Researcher: This site on the ribonuclease VapC mixes greasy helix side chains with charged residues and loop backbone. How does a nanobody cover the hydrocarbon while satisfying the polar groups?

The target is: MNAVVDTNVLIDYLQGRDEAARELERYRVVEVSAVSAAELWAGATTEKRENVVESLLATCVVVPVDDVVAREAGWLRRTRRVRLPDAIVWATARVRGYLLVTRDEGFPADAPEVRHPYRLEP

The starting nanobody is: EVKLVESGGGLVQPGGSLRLSCAASGSDISDMTAGWYRQTPGKQRDLVADIFINGRIKYGDSVKGRFTISRDNTKNTVYLQMNSLKPEDTAVYYCYGKRLLLSAYWGQGTQVTVSS

Modelled complex:
Amino acid sequence: MNAVVDTNVLIDYLQGRDEAARELERYRVVEVSAVSAAELWAGATTEKRENVVESLLATCVVVPVDDVVAREAGWLRRTRRVRLPDAIVWATARVRGYLLVTRDEGFPADAPEVRHPYRLEP
Amino acid sequence: EVKLVESGGGLVQPGGSLRLSCAASGSDISDMTAGWYRQTPGKQRDLVADIFINGRIKYGDSVKGRFTISRDNTKNTVYLQMNSLKPEDTAVYYCYGKRLLLSAYWGQGTQVTVSS
Repeated sequence: MNAVVDTNVLIDYLQGRDEAARELERYRVVEVSAVSAAELWAGATTEKRENVVESLLATCVVVPVDDVVAREAGWLRRTRRVRLPDAIVWATARVRGYLLVTRDEGFPADAPEVRHPYRLEP
Repeated sequence: EVKLVESGGGLVQPGGSLRLSCAASGSDISDMTAGWYRQTPGKQRDLVADIFINGRIKYGDSVKGRFTISRDNTKNTVYLQMNSLKPEDTAVYYCYGKRLLLSAYWGQGTQVTVSS
């Protein structure tokens, strides 16, 4: 099965967290919203970090924000009161028919496609 | 179960060519990063070539311009065209496929020997 994976889980993975690695291995293909890809690039402040982000994204399917995704995101933002970046990521998962994998608990509780795979306990 | 089977290795003269094939089963090769590593005795495996899910290709420095990786999704197969072979290219060549940066599936390896 495939999944749309949110930025926070991808960051956990890049930081070497076993929880994230085990979660991502469940999926045949990891899909990433263009918004999440942008967030990863924004955090890549060194050449070494940029190379790592480039390598990770090359192993994923980066999903653009096309008309179908944008329309769904606008509806989710308006009706479910989520911030626009979250609405876009959520809409991407809904349009693709996949789970949204995220640690962010700000998504509505009645969204069955939203998966919270683990907690980070310092 | 993902299974990778290499073929096309053998003995060839310097300056010659070989084409390696890696047939995948149990998963679509288009759903993973696929490629080739090679190993000489007593050394770690070295990257030869990657072809990523998004189609981007990366070569090891020692093979750039001489080797070409390609993927045929309809045959579920990855190829390595090796031209202008040198004695230094003598190694066991391993096909691999992986999801993300961590998990990899490996073939059994195929010997390539470049010798007069």

Modeller: Structures and binding effects here all come from computer modelling, with nothing measured. Numbering runs sequentially along each chain, without an antibody scheme, and mutations are always in the binder.

Researcher: Take S27Y, D28Q, L100H and L101K. S27 has no steady contact, D28 grazes target R28, L100 rests on target L24 and V30, and L101 lies against Y13 and S55, its backbone hydrogen-bonding to Y13. Does binding survive intact?

Modeller: No, it is predicted to weaken greatly, with no reliable pose. Polar replacements for both CDR3 leucines may spoil the packing, though the mutations can't be separated.

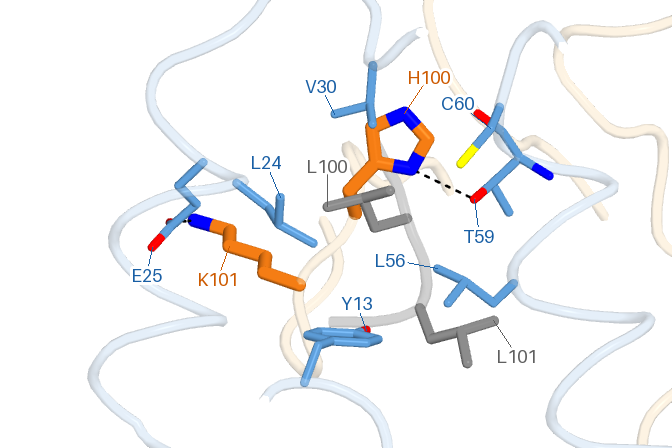
L100H and L101K near target Y13, L24 and V30, with old side chains gray, new ones orange and target residues blue. These views use one predicted model apiece and draw its polar contacts as dashes; the text follows the consensus of the predictions, so the two can differ.

Researcher: In CDR1, D31 touches target V29 and salt-bridges to R28. Does D31I hold the target more firmly?

Modeller: No, far less firmly in the prediction, and the placement becomes uncertain. Isoleucine cannot pair with arginine, which suggests that the charge matters.

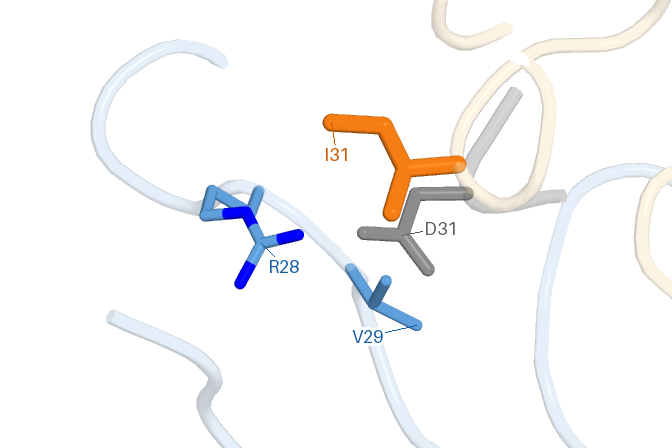
D31I beside target R28 and V29.

Researcher: Could S27T, R56H, L100I and L102I boost affinity? Binder R56 pairs with target E54, L100 covers L24 and V30, L102 leans on Y13, and S27 has no partner.

Modeller: No, predicted binding drops sharply, and no convincing complex forms. Mostly neutral histidine may forfeit the salt bridge, or the isoleucines may fit poorly.

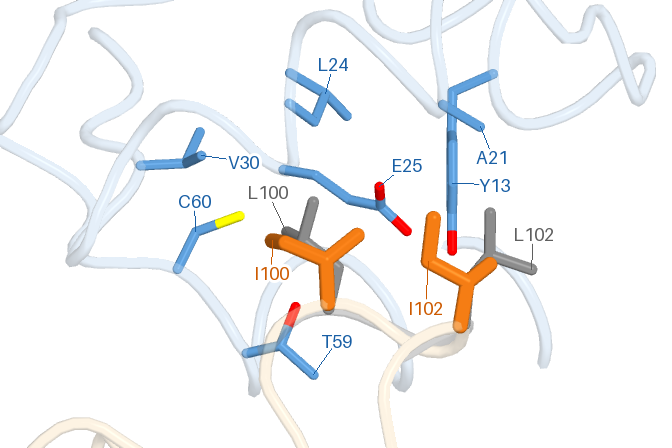
L100I and L102I near target Y13, L24 and V30.

Researcher: Does binding withstand L102W alone, where leucine meets target Y13?

Modeller: No, it is expected to weaken severely. There is no dependable pose to inspect, but the indole may be too bulky.

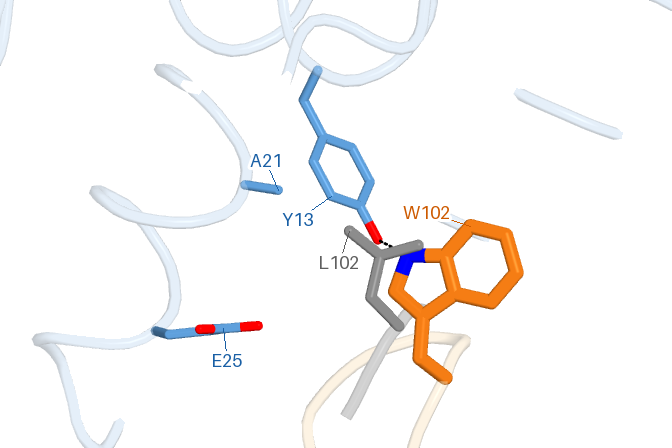
L102W beside target Y13, A21 and E25.

Researcher: T33 in CDR1 only brushes target T59. Would T33L give a firmer hold?

Modeller: Yes, a much firmer predicted hold, making this the working design. L33 settles against target A58 and T59, probably offering a better nonpolar surface. Binder I53 now reaches target V29 and V61 but loses its backbone hydrogen bond to A58, while R99 gains one to the backbone of target L24.

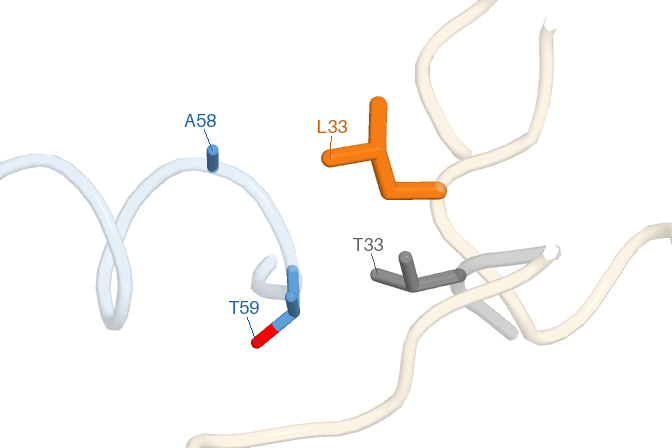
T33L beside target A58 and T59.

Researcher: Could F52A, I53L, S103T and A104E raise affinity? In CDR2, F52 sits on target A58 and I53 on V29 and V61. The other two make no lasting contact.

Modeller: Yes, they likely raise it, and all four are carried forward. Binder A52 still touches target A58, L53 restores the backbone bond there and packs against T59 and C60, and T103 hydrogen-bonds to target E25. E104 finds no partner, and L33 eases away from T59. CDR2 may sit better, but no single mutation can take the credit.

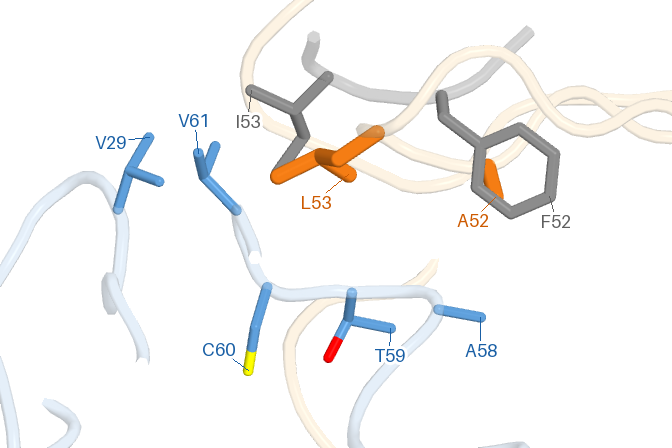
F52A and I53L near target A58, T59 and C60.

Researcher: K98 in CDR3 skims target S55 and T59. Does binding survive K98R?

Modeller: Yes, and it is predicted to improve, so R98 joins the working design. It lies against target S55 and hydrogen-bonds to its backbone. With the charge unchanged, the guanidinium's reach and extra donors probably explain the gain.

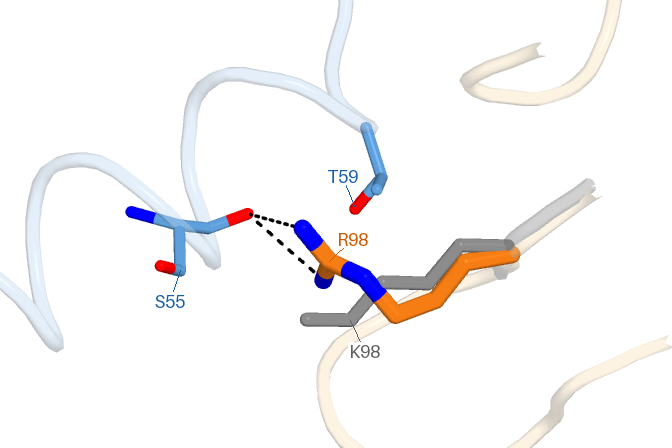
K98R beside target S55 and T59.

Researcher: Binder R99 now salt-bridges to target E25 and hydrogen-bonds to the backbone of Y27 and R28. Does R99E tighten the grip?

Modeller: No, the modelled grip is far looser, with no trustworthy pose. Glutamate would likely repel E25, and its side chain cannot donate to backbone carbonyls.

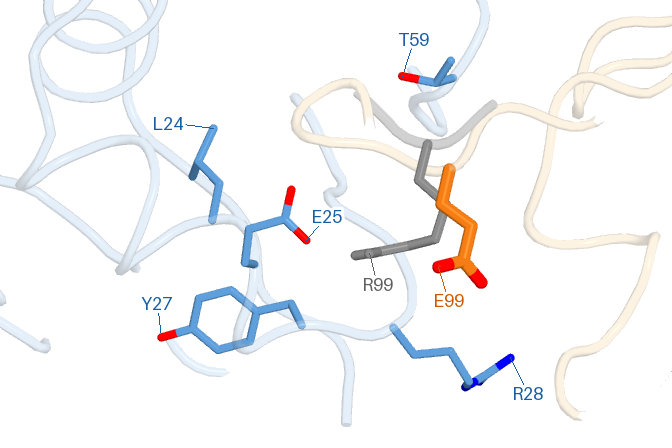
R99E laid onto the working design's pose, near target E25, Y27 and R28.

Researcher: Could L53N, R99F, L100E and L101F boost binding? L53 rests on target T59 and C60, and R99 pairs with E25. L100 now spans Y13, L24, E25 and V30, and L101 spans target Y13, V52, S55 and L56.

Modeller: No, they likely reduce it greatly, leaving the pose unresolved. Losing a salt bridge and putting a charge on a greasy patch could each contribute.

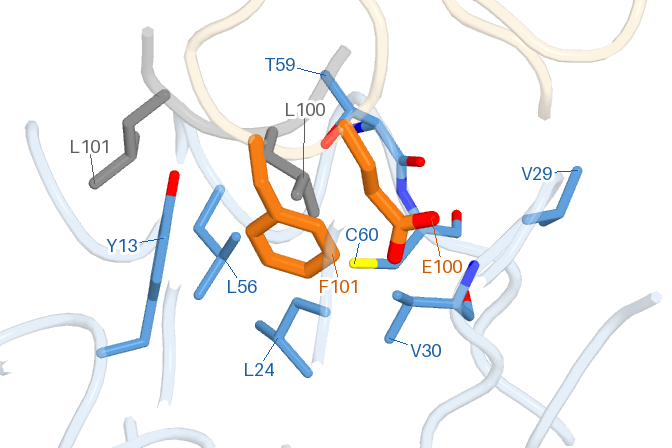
L100E and L101F laid onto the working design's pose, near target Y13, L24 and L56.

Researcher: Does binding stay intact with just L101R, replacing the leucine between target Y13, V52 and L56?

Modeller: No, the prediction is much weaker. R101 keeps touching Y13 and gains a salt bridge to E25, but leaves V52, S55 and L56. Binder R98, R99 and L100 each lose a hydrogen bond too. The new ion pair apparently cannot repay the lost packing and loop contacts.

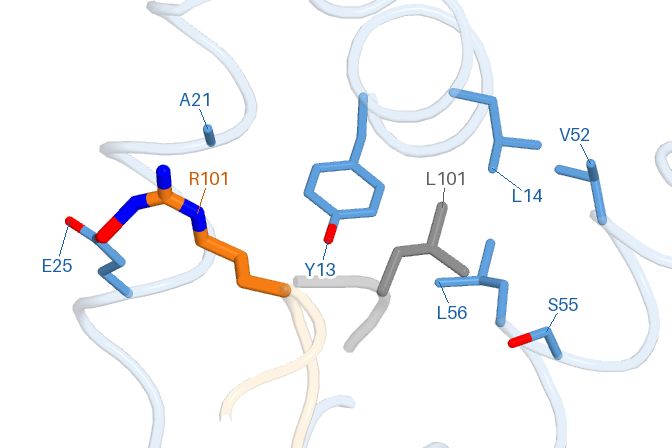
L101R among target Y13, E25, V52 and L56.

Researcher: Do L33N, A52E, R98Q and L101W bind more firmly? L33 grazes target A58 and T59, A52 touches A58, R98 bonds to S55, and L101 sits beside Y13.

Modeller: No, far less firmly by prediction, and without a credible pose. Polar groups facing target A58 or crowding by tryptophan are possible causes.

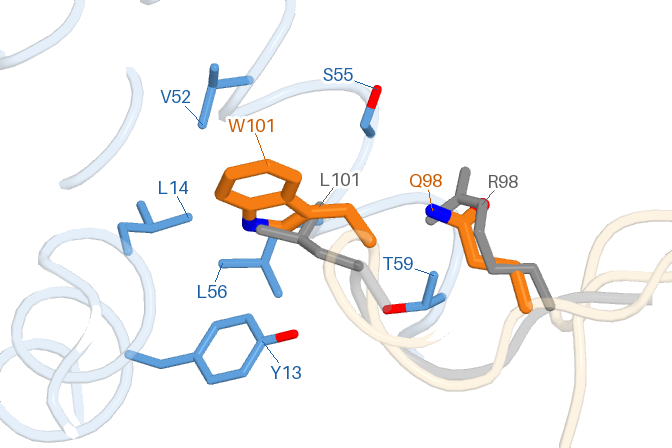
R98Q and L101W near target Y13, S55 and L56.

Researcher: Could D28P, L33V, L100I and L101N increase affinity? D28 lightly touches target R28, L33 skims A58 and T59, and both CDR3 leucines lie on the patch around Y13.

Modeller: No, computed binding falls steeply. P28 still grazes target R28, and V33 packs against A58 and T59. I100 takes over the backbone bond to Y13 and reaches L56, while N101 contacts only E25. As with arginine, a polar residue at 101 leaves the hydrophobic patch, a plausible cause though not isolated here.

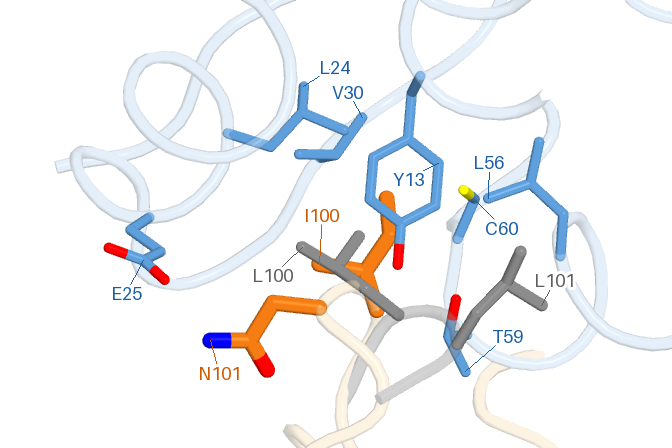
L100I and L101N near target Y13, E25 and L56.

Researcher: L53 lies on target T59 and C60, with a backbone bond to A58. Does binding tolerate L53R?

Modeller: No, it is predicted to weaken drastically, and the pose is uncertain. A long, charged side chain probably suits this largely nonpolar spot poorly.

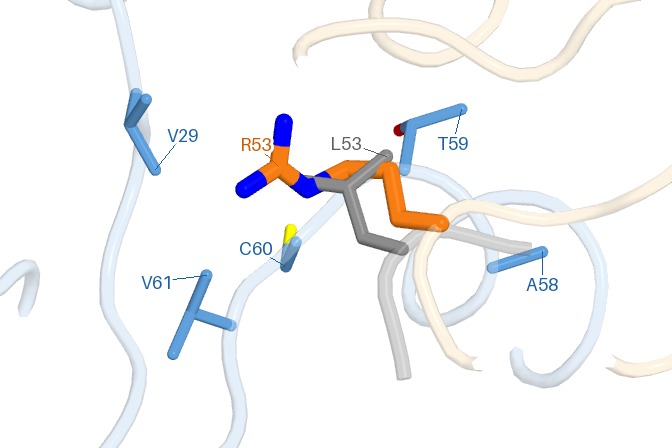
L53R near target A58, T59 and C60.

Researcher: Besides covering target L24 and V30, L100 makes a backbone hydrogen bond to T59. Is the hold firmer with L100P?

Modeller: No, it is modelled as far weaker, with no settled placement. Proline lacks an amide hydrogen, constrains the loop and has less reach, any of which could matter.

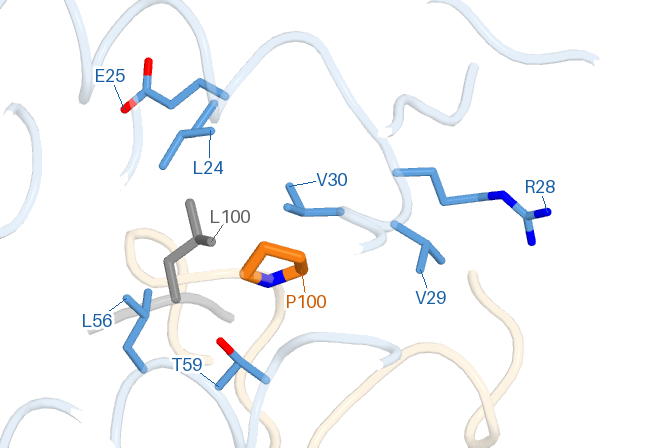
L100P near target L24, V30 and T59.

Researcher: Could D28I, A34V, N54D and L100G strengthen binding? D28 brushes target R28, binder A34 and N54 have no steady partners, and L100 covers target L24 and V30.

Modeller: No, they likely reduce it heavily, and no clear pose emerges. Stripping away the side chain at 100 is my main suspect, though the others may contribute.

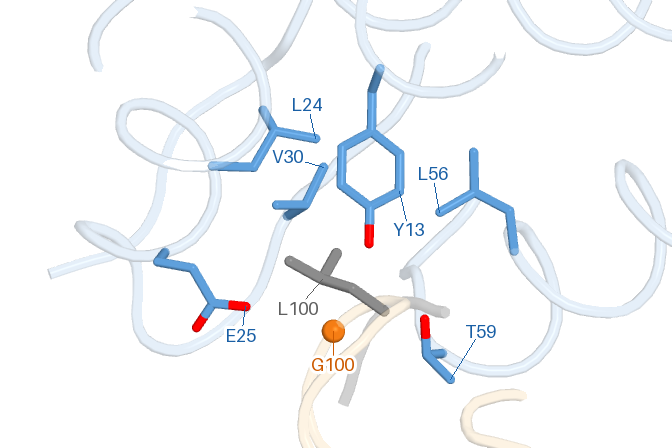
L100G laid onto the working design's pose, near target Y13, L24 and V30.

Researcher: Does binding survive R98G, at the arginine bonded to target S55?

Modeller: No, predicted binding is much poorer. G98 only grazes T59, and binder R56 and K58 both lose their salt bridges to target E54. The arginine may therefore help seat CDR2 as well.

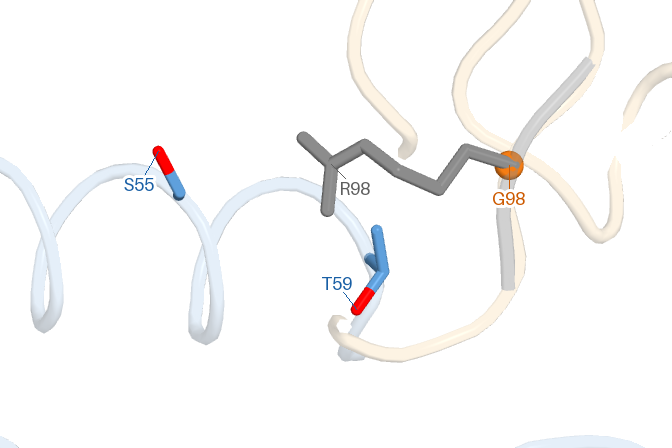
R98G beside target S55 and T59.

Researcher: Do A52S, R99S, L100I and L101F give a tighter complex? A52 touches target A58, R99 pairs with E25, and the leucines flank Y13.

Modeller: No, a far looser one is predicted, with no reliable pose. Serine cannot replace the salt bridge, and the reshaped hydrophobic pair may fit badly.

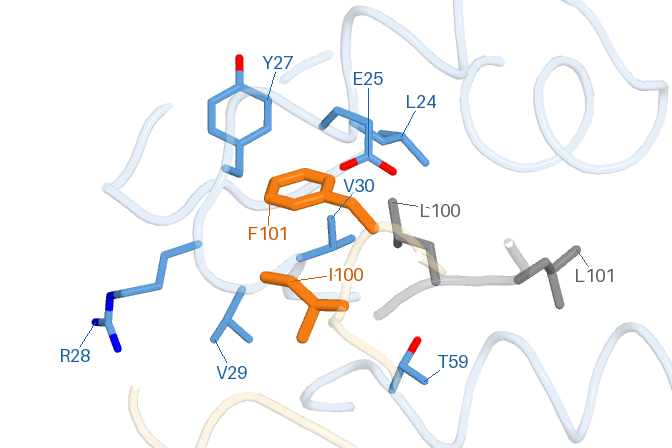
L100I and L101F laid onto the working design's pose, near target L24, V30 and T59.

Researcher: Which design comes out best?

Modeller: The one carrying T33L, F52A, I53L, K98R, S103T and A104E. It has a confidently modelled interface and is predicted to bind far better than the start.

Its sequence is: EVKLVESGGGLVQPGGSLRLSCAASGSDISDMLAGWYRQTPGKQRDLVADIALNGRIKYGDSVKGRFTISRDNTKNTVYLQMNSLKPEDTAVYYCYGRRLLLTEYWGQGTQVTVSS

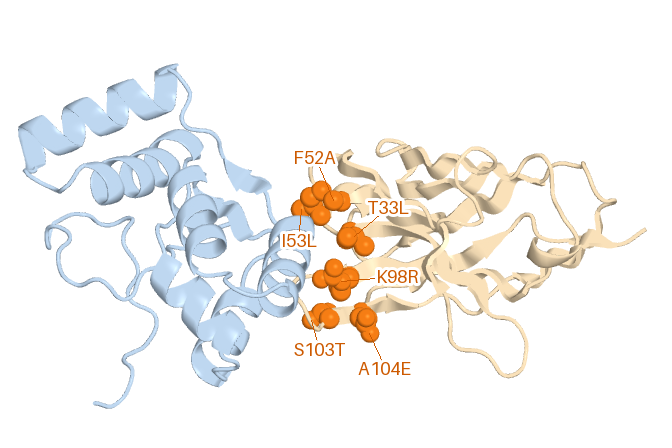
The whole final complex, target pale blue and binder pale orange, with side chains that differ from the start as orange spheres.

Researcher: So what does this target want?

Modeller: The predictions favor a hydrophobic centre with polar anchors around it. Binder L100 and L101 cover target Y13, L24, V30, V52 and L56, while leucines at 33 and 53 suit the stretch around target A58 and T59. R98 bonds to the backbone of target S55, R99 pairs with E25, and D31 with R28. Binder R56 and K58 meet target E54, and T103 reaches E25, although their separate contributions are untested.

The predictions argue against arginine at 53 or 101, proline at 100, glycine at 98, a reversed charge at 99 and, at least in the starting design, isoleucine at 31 or tryptophan at 102. They favor keeping the central packing even over gaining a salt bridge.